# Fitting a nanobody to a butyryltransferase surface

The nanobody covers a largely helical patch on its target, a butyryltransferase from Pseudomonadota. One helix offers alanines, a leucine and a tryptophan bordered by acidic residues, with a loop and two arginines nearby. Nothing here was measured: all structures and effects on binding are a model's predictions.

Target sequence: MLKSKTIQLRLVQEDDAEFITQLRGDEKYNTHLSKCDTSVEAQRLWIRAYKEDEQQKKQFYFIIERLDGTKCGTVRLYDFKGVSFCWGSWILNHEKTRYAALESALLVYQFGFDVLGFKKCHFDVRKDNHAVNKFHKKFGARLVGDTDLDYLYEIYPSDIEPMKLKCEKILGR

Starting nanobody: QLQLVESGGGLVQAGGSMRLSCAASRNVANMVMGWHRQAPGKQRELVAKIYREYTYYADSVKGRFTISRDNTKNTVYLQMNSLKVEDTAVYYCAAEDPERNLVYWGQGTQVTVSS

Residues are numbered sequentially along each chain, not by an antibody scheme. At the start, the binder's CDR2 lies along the target helix from E41 to D53, while CDR3 reaches target R24, A42, Q43, W46 and R76.

## Round 1: E99P

Binder E99, in CDR3, forms a salt bridge with target R76, packs against and hydrogen-bonds to target W46, and bonds through its backbone to target R24. With proline here, predicted affinity is far higher, and E99P is carried forward.

P99 keeps the backbone bond, adds another to target S89, and rests against W46 and R76. Nonpolar packing and a stiffer loop probably outweigh the lost salt bridge.

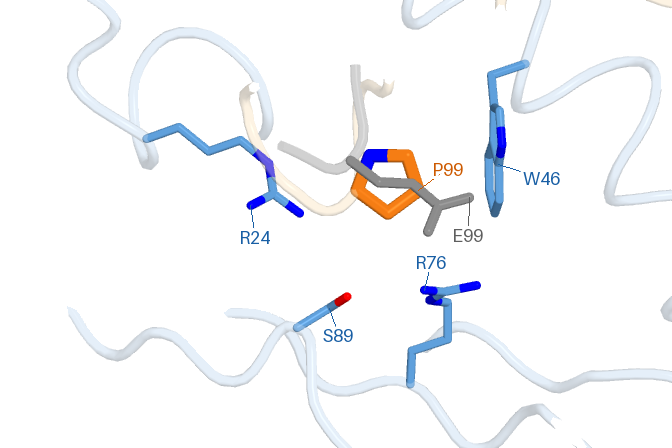
E99P beside target R24, W46, R76 and S89, with the old side chain gray, the new one orange and target residues blue. Here and below, any dashes link polar atoms that lie close in one sampled model; a bond that most other predictions lack is treated as absent in the text.

## Round 2: E96F+P99L

Binder E96 sits against target A42, and P99 against target W46 and R76. The pair ranks far worse than the best design so far and is dropped.

Both new residues keep those packing partners, but the bond to target S89 disappears and binder P98 leaves A42. The phenyl ring may crowd the loop, or leucine may shape it poorly; the effects cannot be separated.

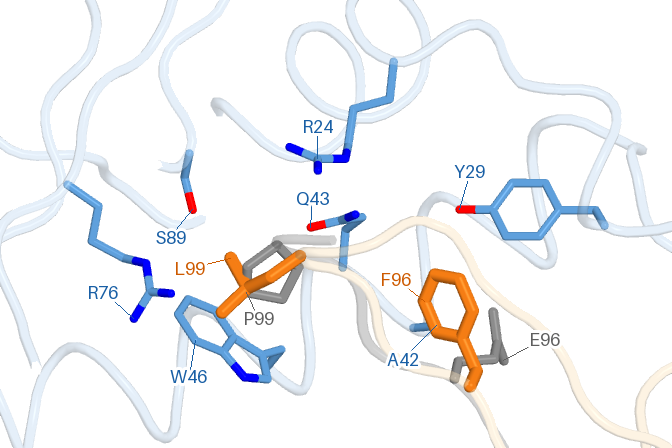
E96F+P99L with target R24, A42, W46, R76 and S89.

## Round 3: I50N+R100Y

Binder I50 only grazes target L45, while R100 lies near the like charge of target R76. Predicted affinity is essentially unchanged, so neither mutation is kept.

N50 stays marginal. Y100 removes the charge clash and hydrogen-bonds to target Y78, but binder N101 loses its packing on target R24. The gains and losses may cancel.

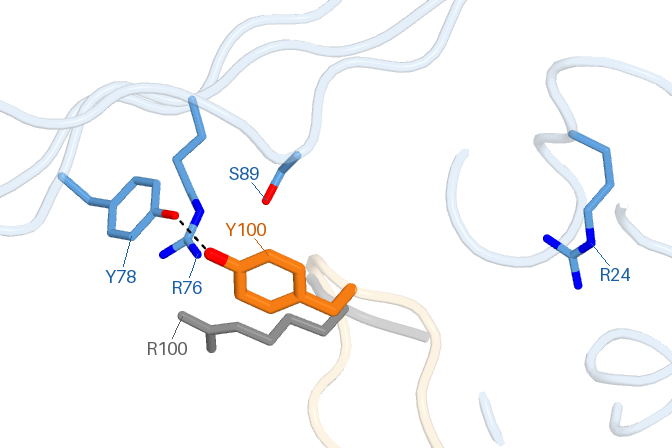
R100Y with target R24, R76, Y78 and S89.

## Round 4: P98S

Binder P98 nestles among target A42, Q43 and W46, its backbone bonded to target R24. Serine is predicted to destabilize the complex greatly, and proline stays.

The nanobody adopts a different pose, where S98 makes backbone bonds to target R24 and S89 but none of the former packing. A small polar side chain probably leaves this niche underfilled.

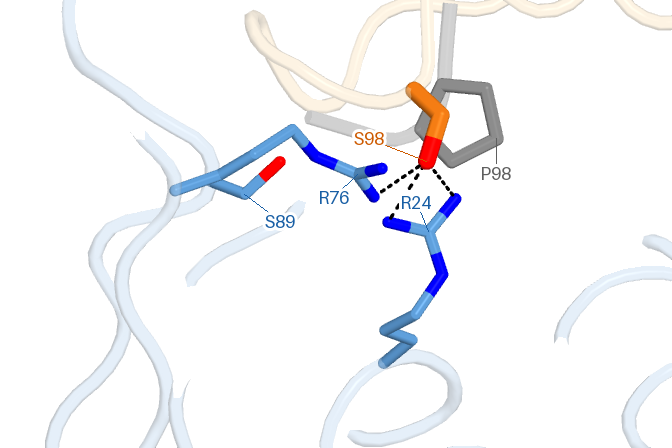
P98S with target R24, R76 and S89, the old binder laid onto the new pose.

## Round 5: Y56K

Binder Y56, in CDR2, leans on target E41. The lysine variant ranks about the same and is set aside.

K56 merely brushes target E41 and L45, forming no salt bridge. The ring seems to contribute little, and an opposite charge nearby does not guarantee pairing.

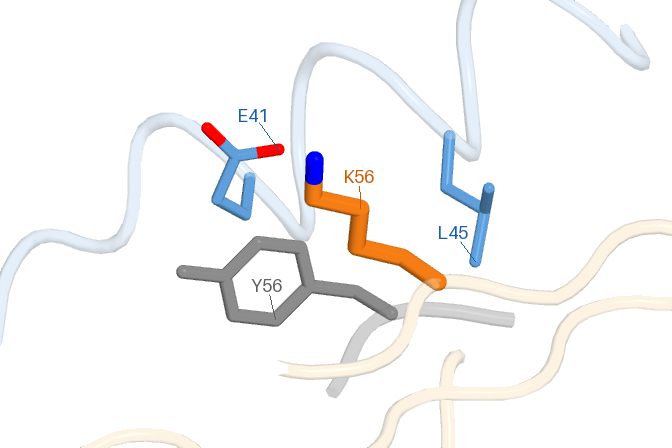
Y56K with target E41 and L45.

## Round 6: Y51V+Y54W

Binder Y51 covers target L45, W46 and A49 and hydrogen-bonds to W46. Binder Y54 covers target R48, A49 and E52 and hydrogen-bonds to E52. Predicted affinity falls steeply, so both tyrosines remain.

V51 no longer reaches W46, while W54 keeps the bond to E52 but stops packing against it. Shortening residue 51 is a plausible cause, though neither mutation is tested alone.

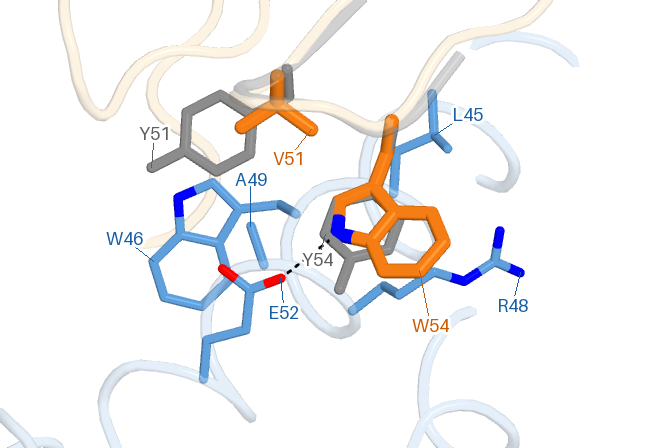
Y51V+Y54W with target L45, W46, R48, A49 and E52.

## Round 7: I50L+P99E

Binder I50 is at the fringe of target L45, and P99 contacts target R24, W46, R76 and S89. This variant is predicted to bind more weakly and is discarded.

L50 remains peripheral. E99 regains its salt bridge with R76 but lacks proline's backbone bonds. Together with round 1, this suggests that glutamate suits the site less well, although I50L may contribute.

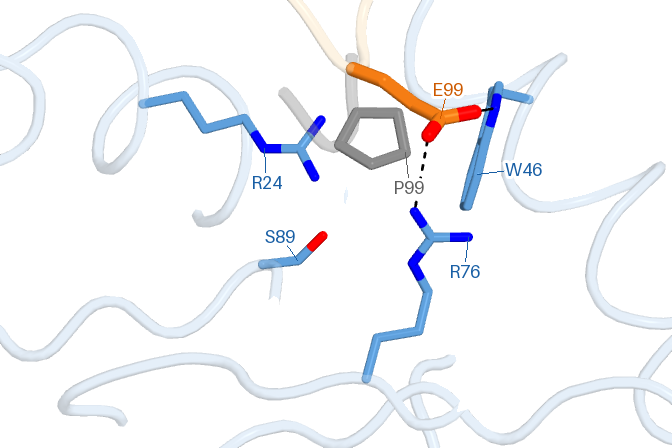
P99E with target R24, W46, R76 and S89.

## Round 8: R52W

Binder R52 forms a salt bridge with target D53, lies against target A49 and hydrogen-bonds to that alanine's backbone. Predicted affinity is lower with tryptophan, so arginine is retained.

W52 makes only glancing contact with A49, and both polar interactions vanish. This end of the helix appears to reward a flexible, positive hydrogen-bond donor over aromatic bulk.

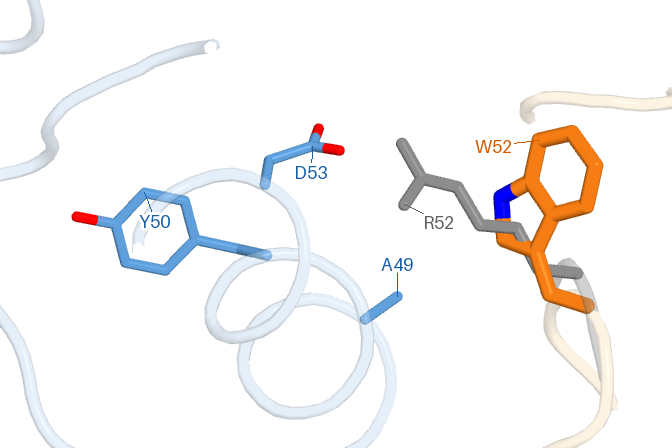
R52W with target A49, Y50 and D53.

## Round 9: P98F

Phenylalanine replaces binder P98, which packs against target A42, Q43 and W46. The variant ranks far worse and goes no further.

F98 touches target R24, Q43 and W46 but not A42, and neighboring P99 loses its packing on target W46 and R76. The ring is probably too large, displacing the adjoining loop.

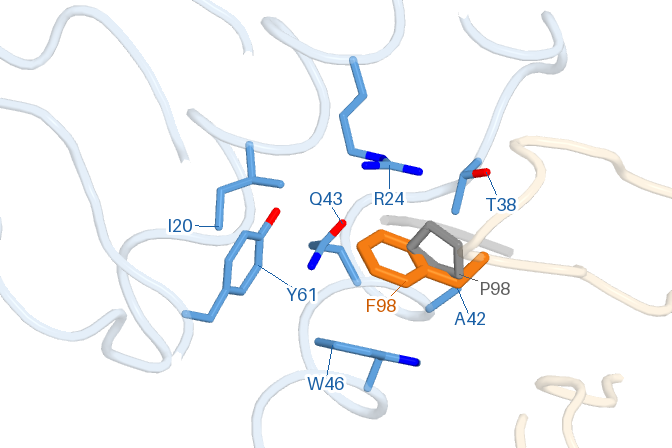
P98F with target R24, A42, Q43 and W46.

## Round 10: V103Y

Binder V103, late in CDR3, has no consistent contact with the target. Tyrosine leaves predicted affinity about level and is not adopted.

Y103 finds no lasting partner either, which likely explains why the extra size makes little difference.

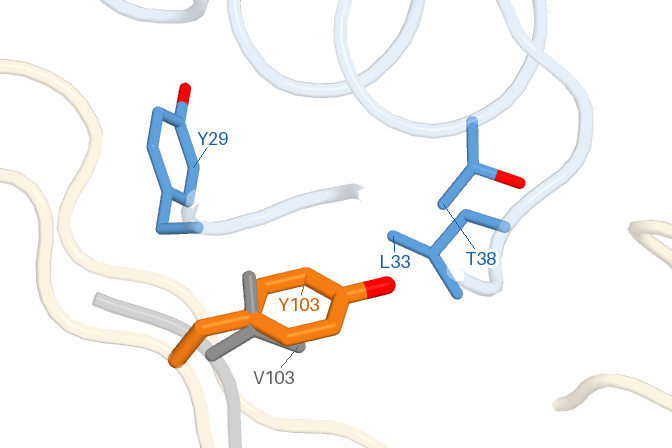
V103Y with target Y29, L33 and T38.

## Round 11: I50F+P99S

Binder I50 skims target L45, whereas P99 sits against target W46 and R76. These mutations are predicted to destabilize the complex severely, and both are dropped.

The model cannot place this variant reliably, so no contacts can explain the result. Serine might loosen CDR3, or phenylalanine might disturb CDR2.

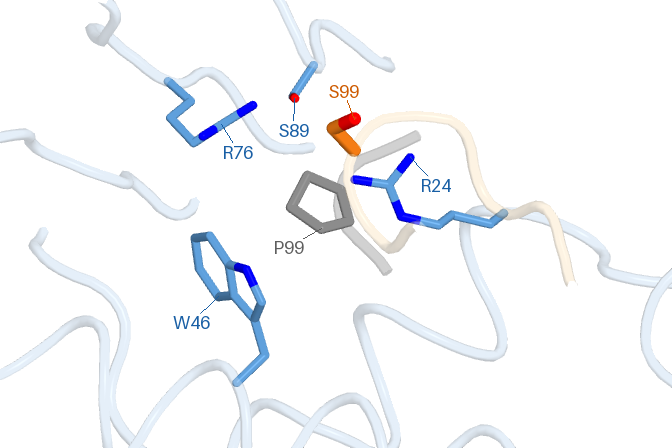
P99S with target R24, W46, R76 and S89, the variant laid onto the earlier design's pose.

## Round 12: K49F+R52F

Binder K49 rests on target T38 and A42, and R52 engages target A49 and D53. With two phenylalanines, the nanobody is predicted to bind far more weakly. The best design so far still carries only E99P.

The pose shifts, leaving F49 against target E41 and A42 and F52 without a steady partner. Losing arginine's polar contacts probably hurts, as in round 8, but the share due to K49F is unknown.

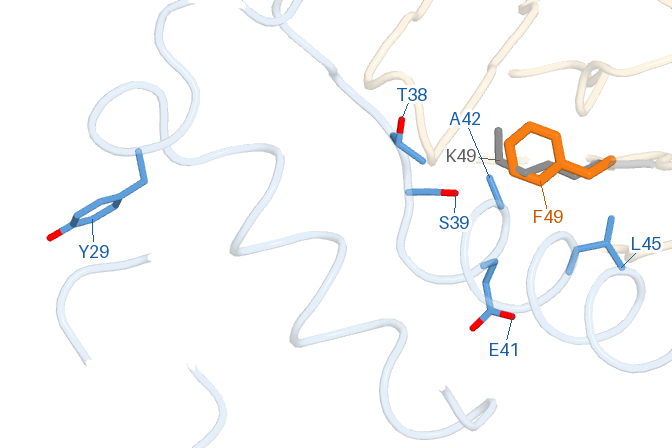
K49F with target T38, E41 and A42.

## Round 13: E96D

Binder E96 packs against target A42; aspartate keeps its charge but is one carbon shorter. Predicted affinity falls, and glutamate stays.

D96 trades that packing for a salt bridge with target R24, while binder P98 loses its packing on target A42 and Q43. The new pairing may pull the loop out of its seat.

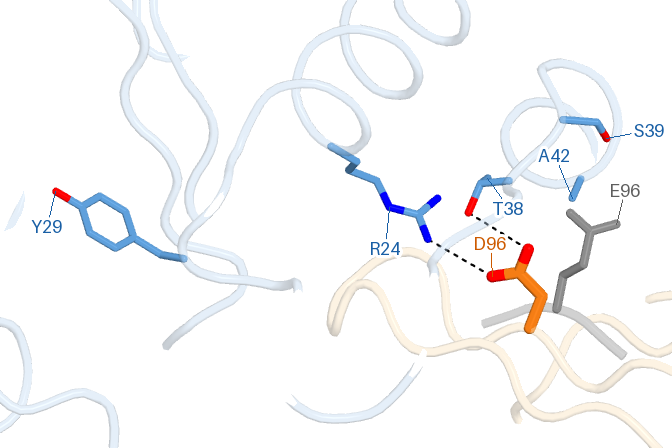
E96D with target R24, T38, S39 and A42.

## Round 14: E53R+P99M

Binder E53 lies near the like charge of target E52. Binder P99 packs against target W46 and R76, with backbone bonds to target R24 and S89. Predicted affinity rises, making this the best design so far.

R53 forms a salt bridge with E52. M99 gives up the S89 bond but extends its packing to target Y61. Turning repulsion into attraction and enlarging the nonpolar contact could each help, and neither can be credited alone.

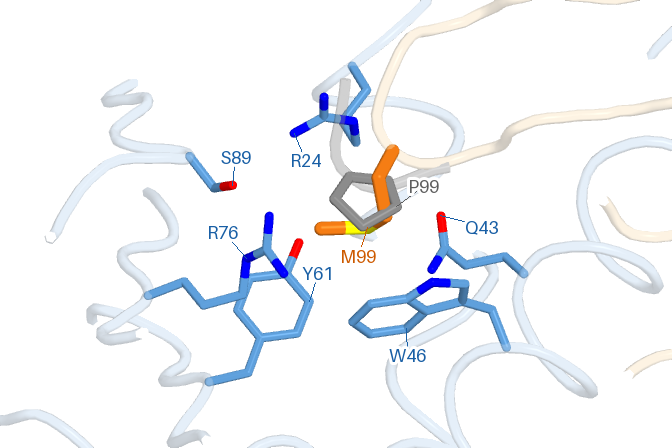
P99M with target R24, W46, Y61, R76 and S89.

## Round 15: P98V

In the design carrying R53 and M99, binder P98 still contacts target A42, Q43 and W46. Valine is predicted to stabilize the complex and is kept.

V98 retains A42, Q43 and the backbone bond to target R24, but not W46. Binder M99 and N101 lose hydrogen bonds to R24; in exchange, N101 bonds to target D37 and the backbone of target T38, and binder E96 packs against T38. Valine plausibly fills the niche while letting CDR3 settle against the target loop.

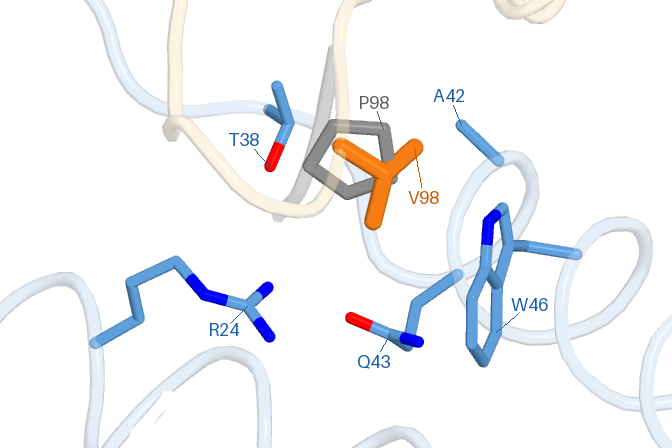
P98V with target R24, T38, A42, Q43 and W46.

## The final design and what the target favors

The best design overall differs from the start by E53R+P98V+E99M and is predicted to bind far more tightly, with a confidently modelled interface.

Final nanobody: QLQLVESGGGLVQAGGSMRLSCAASRNVANMVMGWHRQAPGKQRELVAKIYRRYTYYADSVKGRFTISRDNTKNTVYLQMNSLKVEDTAVYYCAAEDVMRNLVYWGQGTQVTVSS

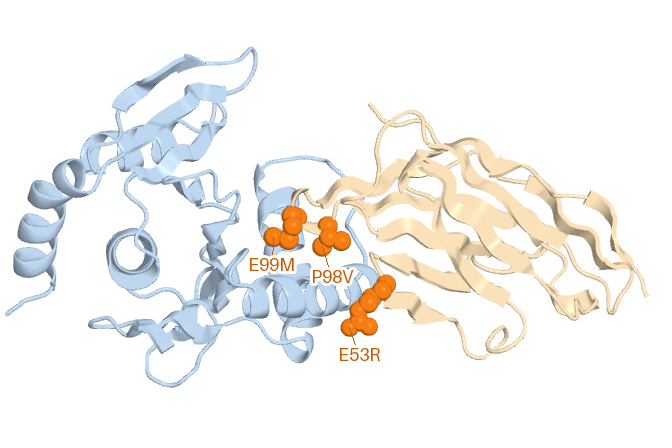
The final complex, with the target pale blue, the binder pale orange and side chains that differ from the start as orange spheres.

In CDR2, the predictions favor tyrosines at 51 and 54 lying along the target helix, and arginines at 52 and 53 pairing with target D53 and E52. Of these, only R52 is tested by itself.

In CDR3, they favor glutamate over aspartate at 96 and a compact nonpolar residue, valine or proline, at 98 against target A42 and Q43. At 99, proline or methionine against target W46 and R76 features in the better designs, though nonpolar character is no guarantee: leucine fares poorly alongside E96F. Binder N101 completes the interface with hydrogen bonds to target K28, D37 and T38.

The mutations tried at binder 56, 100 and 103 offer little. The predictions argue against serine or a bulky ring at 98, glutamate at 99, aromatics at 52, and salt bridges gained at the expense of close packing.